Client: This site on a DUF2442 domain-containing protein from Sphingobium has a strand edge with backbone groups to satisfy, beside hydrophobic side chains and scattered charges. How does a nanobody accommodate all three?

The target is: MGELTQEQFEEAVRRGEHDLAIKPRARAVRYDRSSGRIMIDLVSGATFSFPATLAQGLERASADRLEKVEIAGAGFGLHWEELDADLTVEGLLAGRFGSLRYMAQRFGSDWDSEAAE

The starting nanobody is: DVQLVESGGGLVQPGGSLRLSCAASGFTSSIKYRGWFRQAPGKEREFIGAILSDAGAAYYAISERGRFTISRDNSKNTLYLQMNSLRPEDTAVYYCAAMVKFTPYLTAEANYDYWGQGTLVTVSS

Predicted starting complex, target first:
């Protein structure tokens, strides 16, 4: 009962709020026909974009379907209803454009390796 | 044993444009992200943006607001930073850097394993 001081409790709360604040979330998303890229504005104000052809479920989709993208999961995800495709913003920033199986099949089983030479 | 060498810095007038290059050599297949940072005199090193080495995914810091573009030349292992509408406050040493792991934390310089020596950009009349 007295194992947490009020100061310790307040710090734990601040840490939890900080972690939520720093996790990448999308504020807006669109498909840019001219470049073939998914364009993401992050809540932080930073921007991220990638060629649609990199991502699982998007790589052979028509521009009309790619344009129908929605913010999902309070901004932590992107969803294409017509393609039944979902991507996480955190995964995309980490360089993950699909499931681990997709990444291994598309980019090789060592795609996330940090091999030194 | 990745080596990064920046070039293309110099003196440019306000409003001008400049393209920096970063040539990578050595074990470049280990590189996941390559990015640009800058350091103005008396200030901390500042992240500009990064791209995924093999795929062209790109991340830009809020401070640039579309003035800078990162691109690459796959055949030469060269990363570019195109800078437009330059201002005196863009005066800095510009560094390229390479990260060998996947992480969503692209702005943290501690995650970059290899660094170039820098190229000076001076924006002045």
């Amino acid at each position: 009962m007295g194992e947490l001081t009020q100061e310790q409790f307040e710090e734990a709360v601040r840490r939890g709020e900080h972690d939520l604040a720093i996790k990448p979330r999308a504020r807006a998303v669109r498909y840019d026909r001219s470049s073939g890229r998914i364009m993401i504005d992050l809540v932080s104000g930073a921007t991220f974009s990638f060629p649609a052809t990199l991502a699982q479920g998007l790589e052979r989709a028509s521009a009309d379907r790619l344009e129908k993208v929605e913010i999902a999961g309070a901004g932590f995800g992107l969803h294409w209803e017509e393609l039944d495709a979902d991507l996480t913003v955190e995964g995309l920033l980490a360089g993950r454009f699909g499931s681990l199986r997709y990444m291994a099949q598309r980019f090789g089983s060592d795609w996330d390796s940090e091999a030194a030479e | 044993d990745v080596q990064l060498v920046e070039s293309g810095g110099g003196l440019v007038q306000p409003g001008g444009s400049l393209r920096l290059s970063c040539a990578a050599s050595g074990f470049t297949s280990s590189i996941k992200y390559r990015g640009w940072f800058r350091q103005a005199p008396g200030k901390e090193r500042e992240f500009i943006g990064a791209i995924l080495s093999d795929a062209g995914a790109a991340y830009y810091a809020i401070s640039e607001r579309g003035r800078f573009t990162i691109s690459r030349d796959n055949s030469k292992n060269t990363l570019y930073l195109q800078m437009n509408s330059l201002r005196p406050e863009d005066t800095a040493v510009y560094y390229c850097a390479a990260m060998v792991k996947f992480t969503p934390y692209l702005t943290a310089e501690a995650n970059y394993d290899y660094w170039g020596q820098g190229t000076l950009v001076t924006v002045s009349s």

Consultant: We can compare each variant with the parent sequence, meaning the best design so far. All structures and binding effects here come from calculation rather than experiment. Numbering is sequential along each chain, not an antibody scheme, and mutations are always the binder's.

Client: What do Ser30Asp in CDR1 and Tyr59Pro in CDR2 do?

Consultant: Predicted binding is greatly reduced. Ser30 has no steady contact, but Tyr59 lies against target Leu42, Ala46, Phe48 and Leu93, between two residues that pair with the target's strand. The variant has no reliable pose; proline plausibly removes that packing and distorts the pairing.

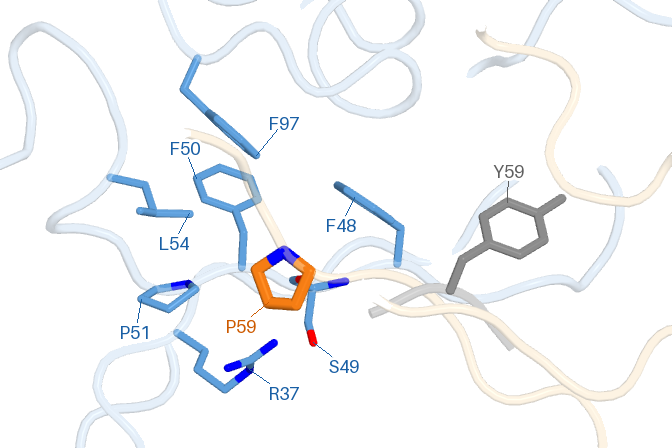
Tyr59Pro overlaid on the parent pose near target Phe48, Ser49 and Phe50, with the old side chain gray, the new orange and target residues blue. Dashes in these pictures mark polar contacts in a single prediction; the text counts only contacts that most of the models share.

Client: And Ala57Val with Ala58Thr, both in CDR2?

Consultant: Predicted affinity falls sharply. Ala57 nestles against target Phe48, Phe50 and Phe97, while Ala58 pairs backbone to backbone with target Ser49. No convincing complex emerges, perhaps because beta-branched side chains crowd this close approach.

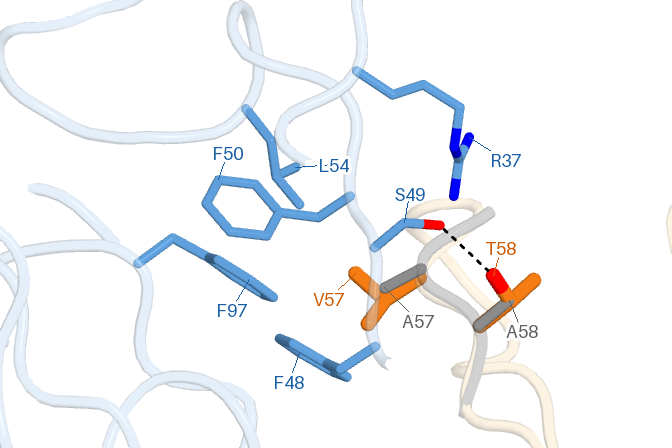
Ala57Val and Ala58Thr with target Phe48, Ser49, Phe50 and Phe97.

Client: What about Leu52Tyr with Ala57Asp, in the same loop?

Consultant: The calculation strongly disfavors them. Both original residues touch target Phe97, and the variant cannot be placed confidently. Burying a carboxylate among phenylalanines is probably costly, though the larger tyrosine may contribute.

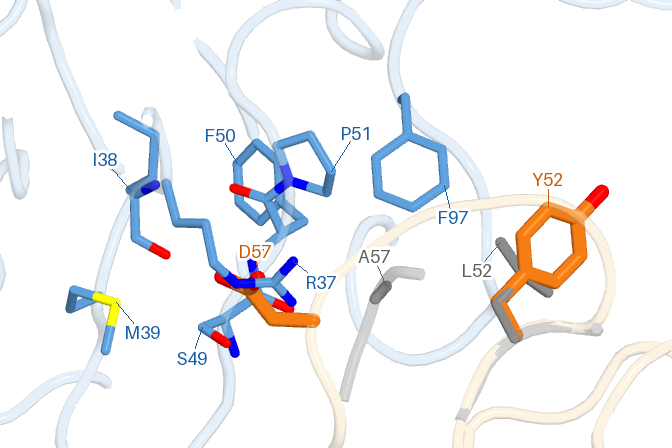
Leu52Tyr and Ala57Asp overlaid on the parent pose near target Arg37, Phe50 and Phe97.

Client: How does Ala55Asp fare with Leu106Gln in CDR3?

Consultant: This variant is predicted to bind far worse. Ala55 in CDR2 rests on target Leu54, and Leu106 grazes target Leu93. The new contacts are uncertain, but both mutations put polar groups where leucines may offer little in return for lost water.

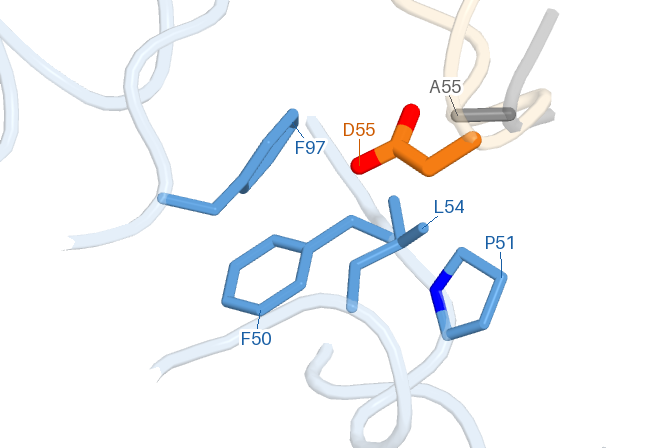
Ala55Asp overlaid on the parent pose near target Pro51 and Leu54.

Client: Suppose we combine Tyr33Leu and Tyr59Trp?

Consultant: The predicted effect is strongly negative. Tyr33 in CDR1 hydrogen-bonds to the backbone of target Leu93. Leucine has no hydroxyl to offer, and tryptophan may overfill Tyr59's hydrophobic site, although without a dependable pose both explanations are inferences.

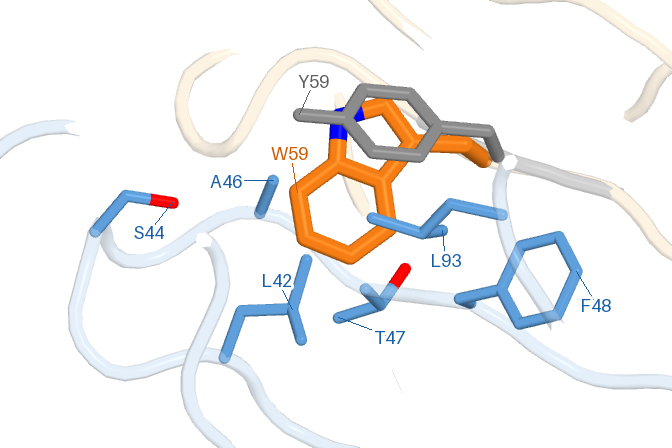
Tyr59Trp overlaid on the parent pose near target Leu42, Ala46, Phe48 and Leu93.

Client: And Tyr59Met with Phe102Tyr?

Consultant: Predicted affinity drops steeply, leaving no trustworthy pose. Phe102 in CDR3 contacts target Ala94, Gly95, Trp111 and Asp112. An added hydroxyl might fit poorly there, or flexible methionine might fail to replace Tyr59's flat ring.

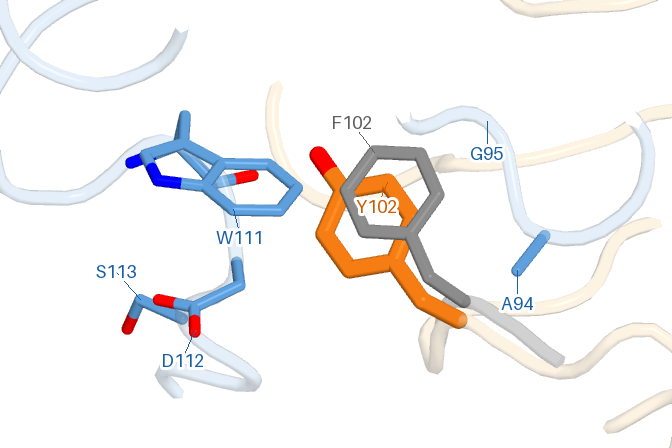
Phe102Tyr overlaid on the parent pose near target Ala94, Gly95, Trp111 and Asp112.

Client: What happens with Ala55Leu and Ala57Val?

Consultant: Predicted binding is much reduced, and the placement is unresolved. The alanines already meet target Leu54 and the phenylalanine cluster, so extra hydrophobic bulk may hold the loop away from the surface.

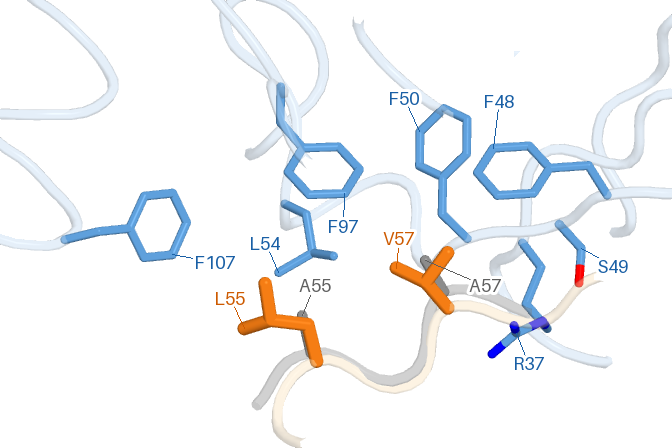
Ala55Leu and Ala57Val with target Phe48, Phe50, Leu54 and Phe97.

Client: How about Phe27Asn with Gly56Trp?

Consultant: That pair is heavily disfavored by the calculation. Phe27 in CDR1 has no lasting target contact, while Gly56's backbone in CDR2 hydrogen-bonds to target Arg37. No clear pose remains. Tryptophan may obstruct that bond, or losing Phe27 may unsettle CDR1.

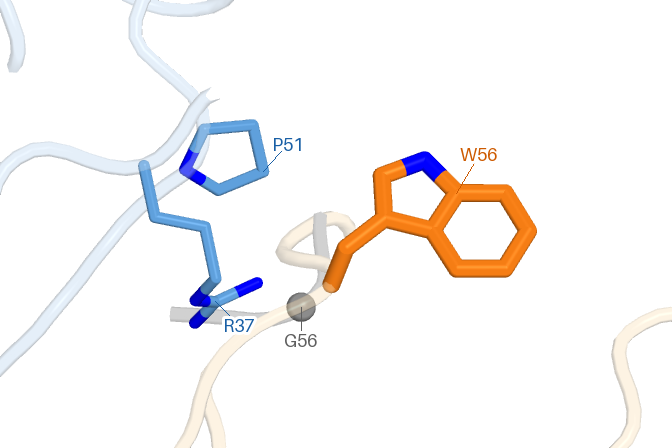
Gly56Trp overlaid on the parent pose near target Arg37 and Pro51.

Client: And Leu52Ala with Thr103Pro?

Consultant: Predicted affinity falls a long way. Leu52 leans on target Phe97, and Thr103 in CDR3 brushes target Leu93 and Ala94. The variant's geometry is uncertain, but alanine could leave a gap and proline could reshape CDR3.

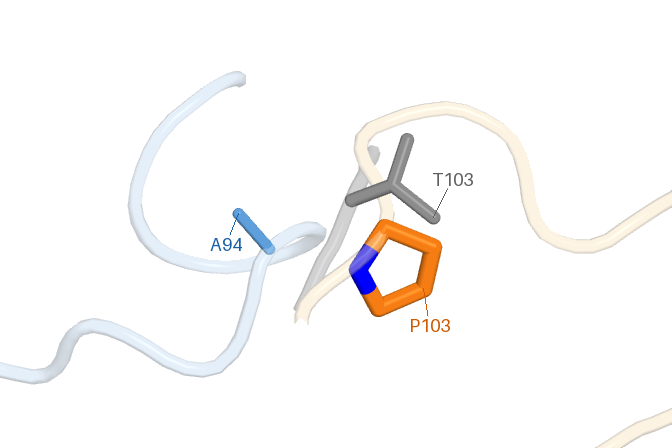
Thr103Pro overlaid on the parent pose near target Ala94.

Client: What do Gly56Asp and Ala58Leu do?

Consultant: Predicted binding is greatly improved, and this becomes the parent sequence. Both positions keep their backbone hydrogen bonds, to target Arg37 and Ser49 respectively, and Asp56 adds packing against target Pro51. Its negative charge may also suit Arg37, while leucine may steady the strand. Neither mutation can take the credit alone.

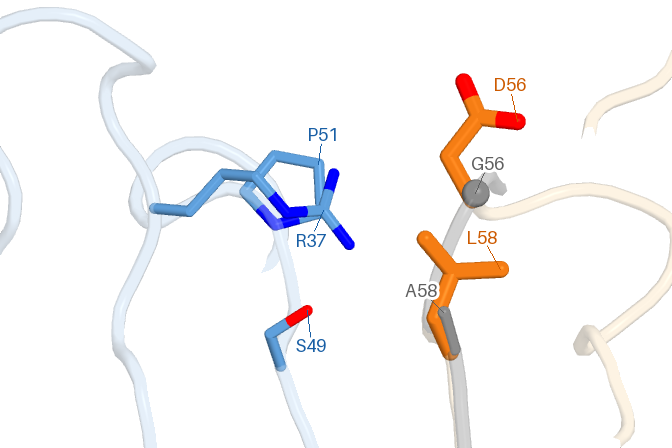
Gly56Asp and Ala58Leu with target Arg37, Ser49 and Pro51.

Client: From that parent, what about Lys32Asn with Pro104Val?

Consultant: The variant is predicted to bind much worse. Lys32 in CDR1 only skims target Asp110, while Pro104 in CDR3 sits against target Glu90. There is no credible new pose to interpret, but proline's rigidity or lysine's charge may matter.

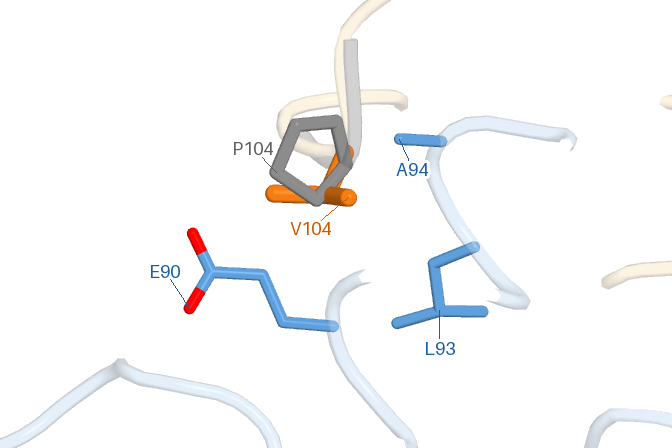
Pro104Val overlaid on the parent pose near target Glu90, Leu93 and Ala94.

Client: And Ala55Gly with Leu58Gln?

Consultant: Predicted binding is essentially unchanged, so the parent sequence stays. Glycine gives up most of the contact with target Leu54, Gln58 preserves the backbone pairing with target Ser49, and binder Asp56 gains a salt bridge to target Arg37. The loss and gain may cancel.

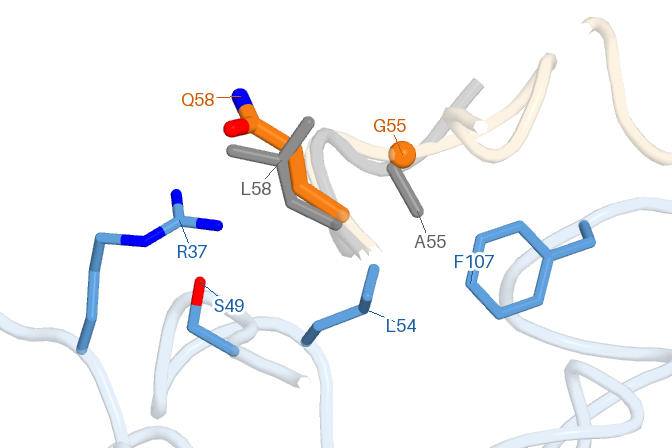
Ala55Gly and Leu58Gln with target Arg37, Ser49 and Leu54.

Client: How does Asp54Arg in CDR2 fare with Phe102Pro?

Consultant: Predicted affinity rises, and both mutations join the parent sequence. Asp54 simply rests against target Phe107, whereas Arg54 hydrogen-bonds to that residue's backbone, forms a salt bridge with target Asp110 and lies against target Trp111. Pro102 gives up phenylalanine's packing and only grazes target Ala94. Meanwhile binder Leu52 gains contact with Trp111, and binder Asp56 loses target Pro51. Arginine's reach and charge plausibly outweigh the losses, though the two mutations are not separated.

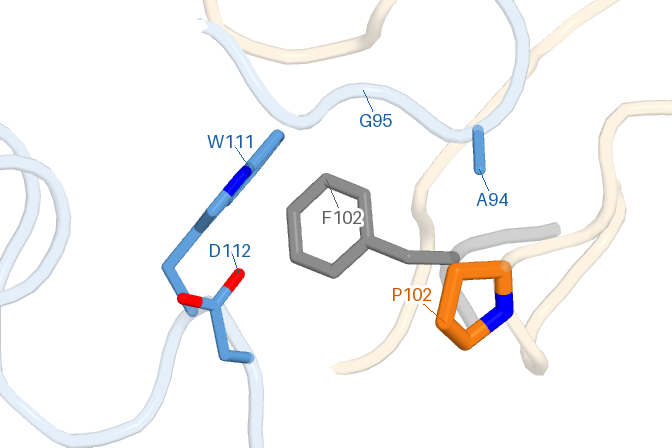
Phe102Pro with target Ala94, Gly95 and Trp111.

Client: What about Ser30Leu with Ala57Trp?

Consultant: The predicted effect is large and negative. Position 30 merely trades a faint contact with target Ala115 for one with Glu114. Where Ala57 touches target Phe48, tryptophan also reaches Phe50, Leu93 and Phe97 and hydrogen-bonds to Leu92's backbone. However, binder Tyr33 shifts from target Leu93 toward Ala94 and Gly95, and binder Leu52 and Arg54 both lose target Trp111. The big ring seems to win its contacts by displacing its neighbors.

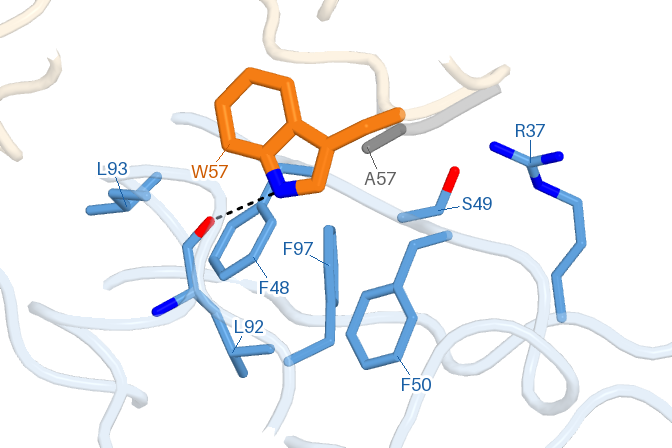
Ala57Trp with target Phe48, Phe50, Leu92, Leu93 and Phe97.

Client: And Ala57Arg with Tyr105Phe?

Consultant: Predicted binding is severely reduced, with no well-defined complex. Arginine would bring bulk and charge to Ala57's place beside target Phe48, which seems the likelier problem. Tyr105 in CDR3 contacts target Ile22, however, and losing its hydroxyl could contribute.

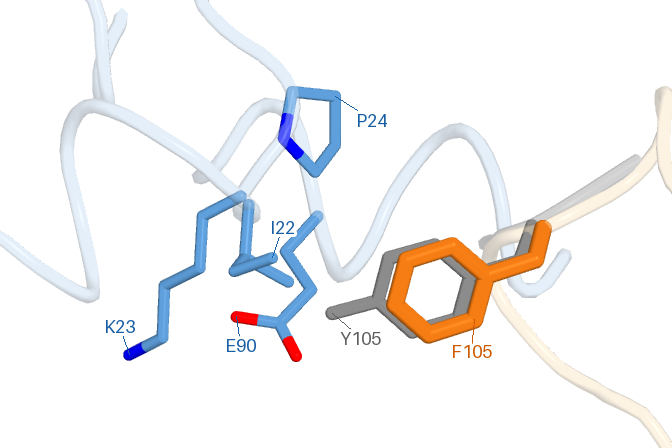
Tyr105Phe overlaid on the parent pose near target Ile22, Lys23, Pro24 and Glu90.

Client: Which design comes out best overall?

Consultant: The one carrying Asp54Arg, Gly56Asp, Ala58Leu and Phe102Pro, which is predicted to bind far better than the start and has a confidently modelled interface.

Its sequence is: DVQLVESGGGLVQPGGSLRLSCAASGFTSSIKYRGWFRQAPGKEREFIGAILSRADALYYAISERGRFTISRDNSKNTLYLQMNSLRPEDTAVYYCAAMVKPTPYLTAEANYDYWGQGTLVTVSS

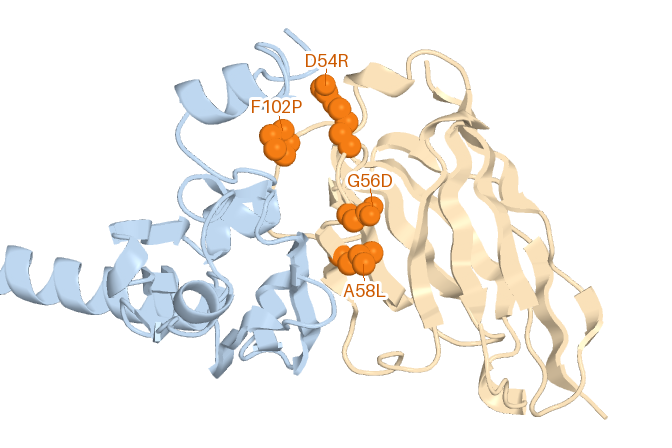
The final complex, with the target pale blue, the binder pale orange and side chains that differ from the start as orange spheres.

Client: So what does this target want from a binder?

Consultant: The predictions favor backbone pairing of binder positions 58 and 60 with target Ser49 and Thr47, with either leucine or glutamine accommodated at 58. Around that pairing, they favor binder Tyr59 on the hydrophobic patch, Leu52 against target Phe97, and small residues at 55 and 57. Binder Tyr33 and Pro104 hold the helix at target Leu93 and Glu90. Complementary charges appear useful too: binder Asp56 near target Arg37, and binder Arg54 reaching target Asp110 and Trp111.

The calculations disfavor variants with bulk or charge at 57, tryptophan at 56, or replacements for Tyr59 or Leu52. Because the mutations come in pairs, these preferences are inferences, firmest at 57 and 59, where several different replacements all accompany large predicted losses.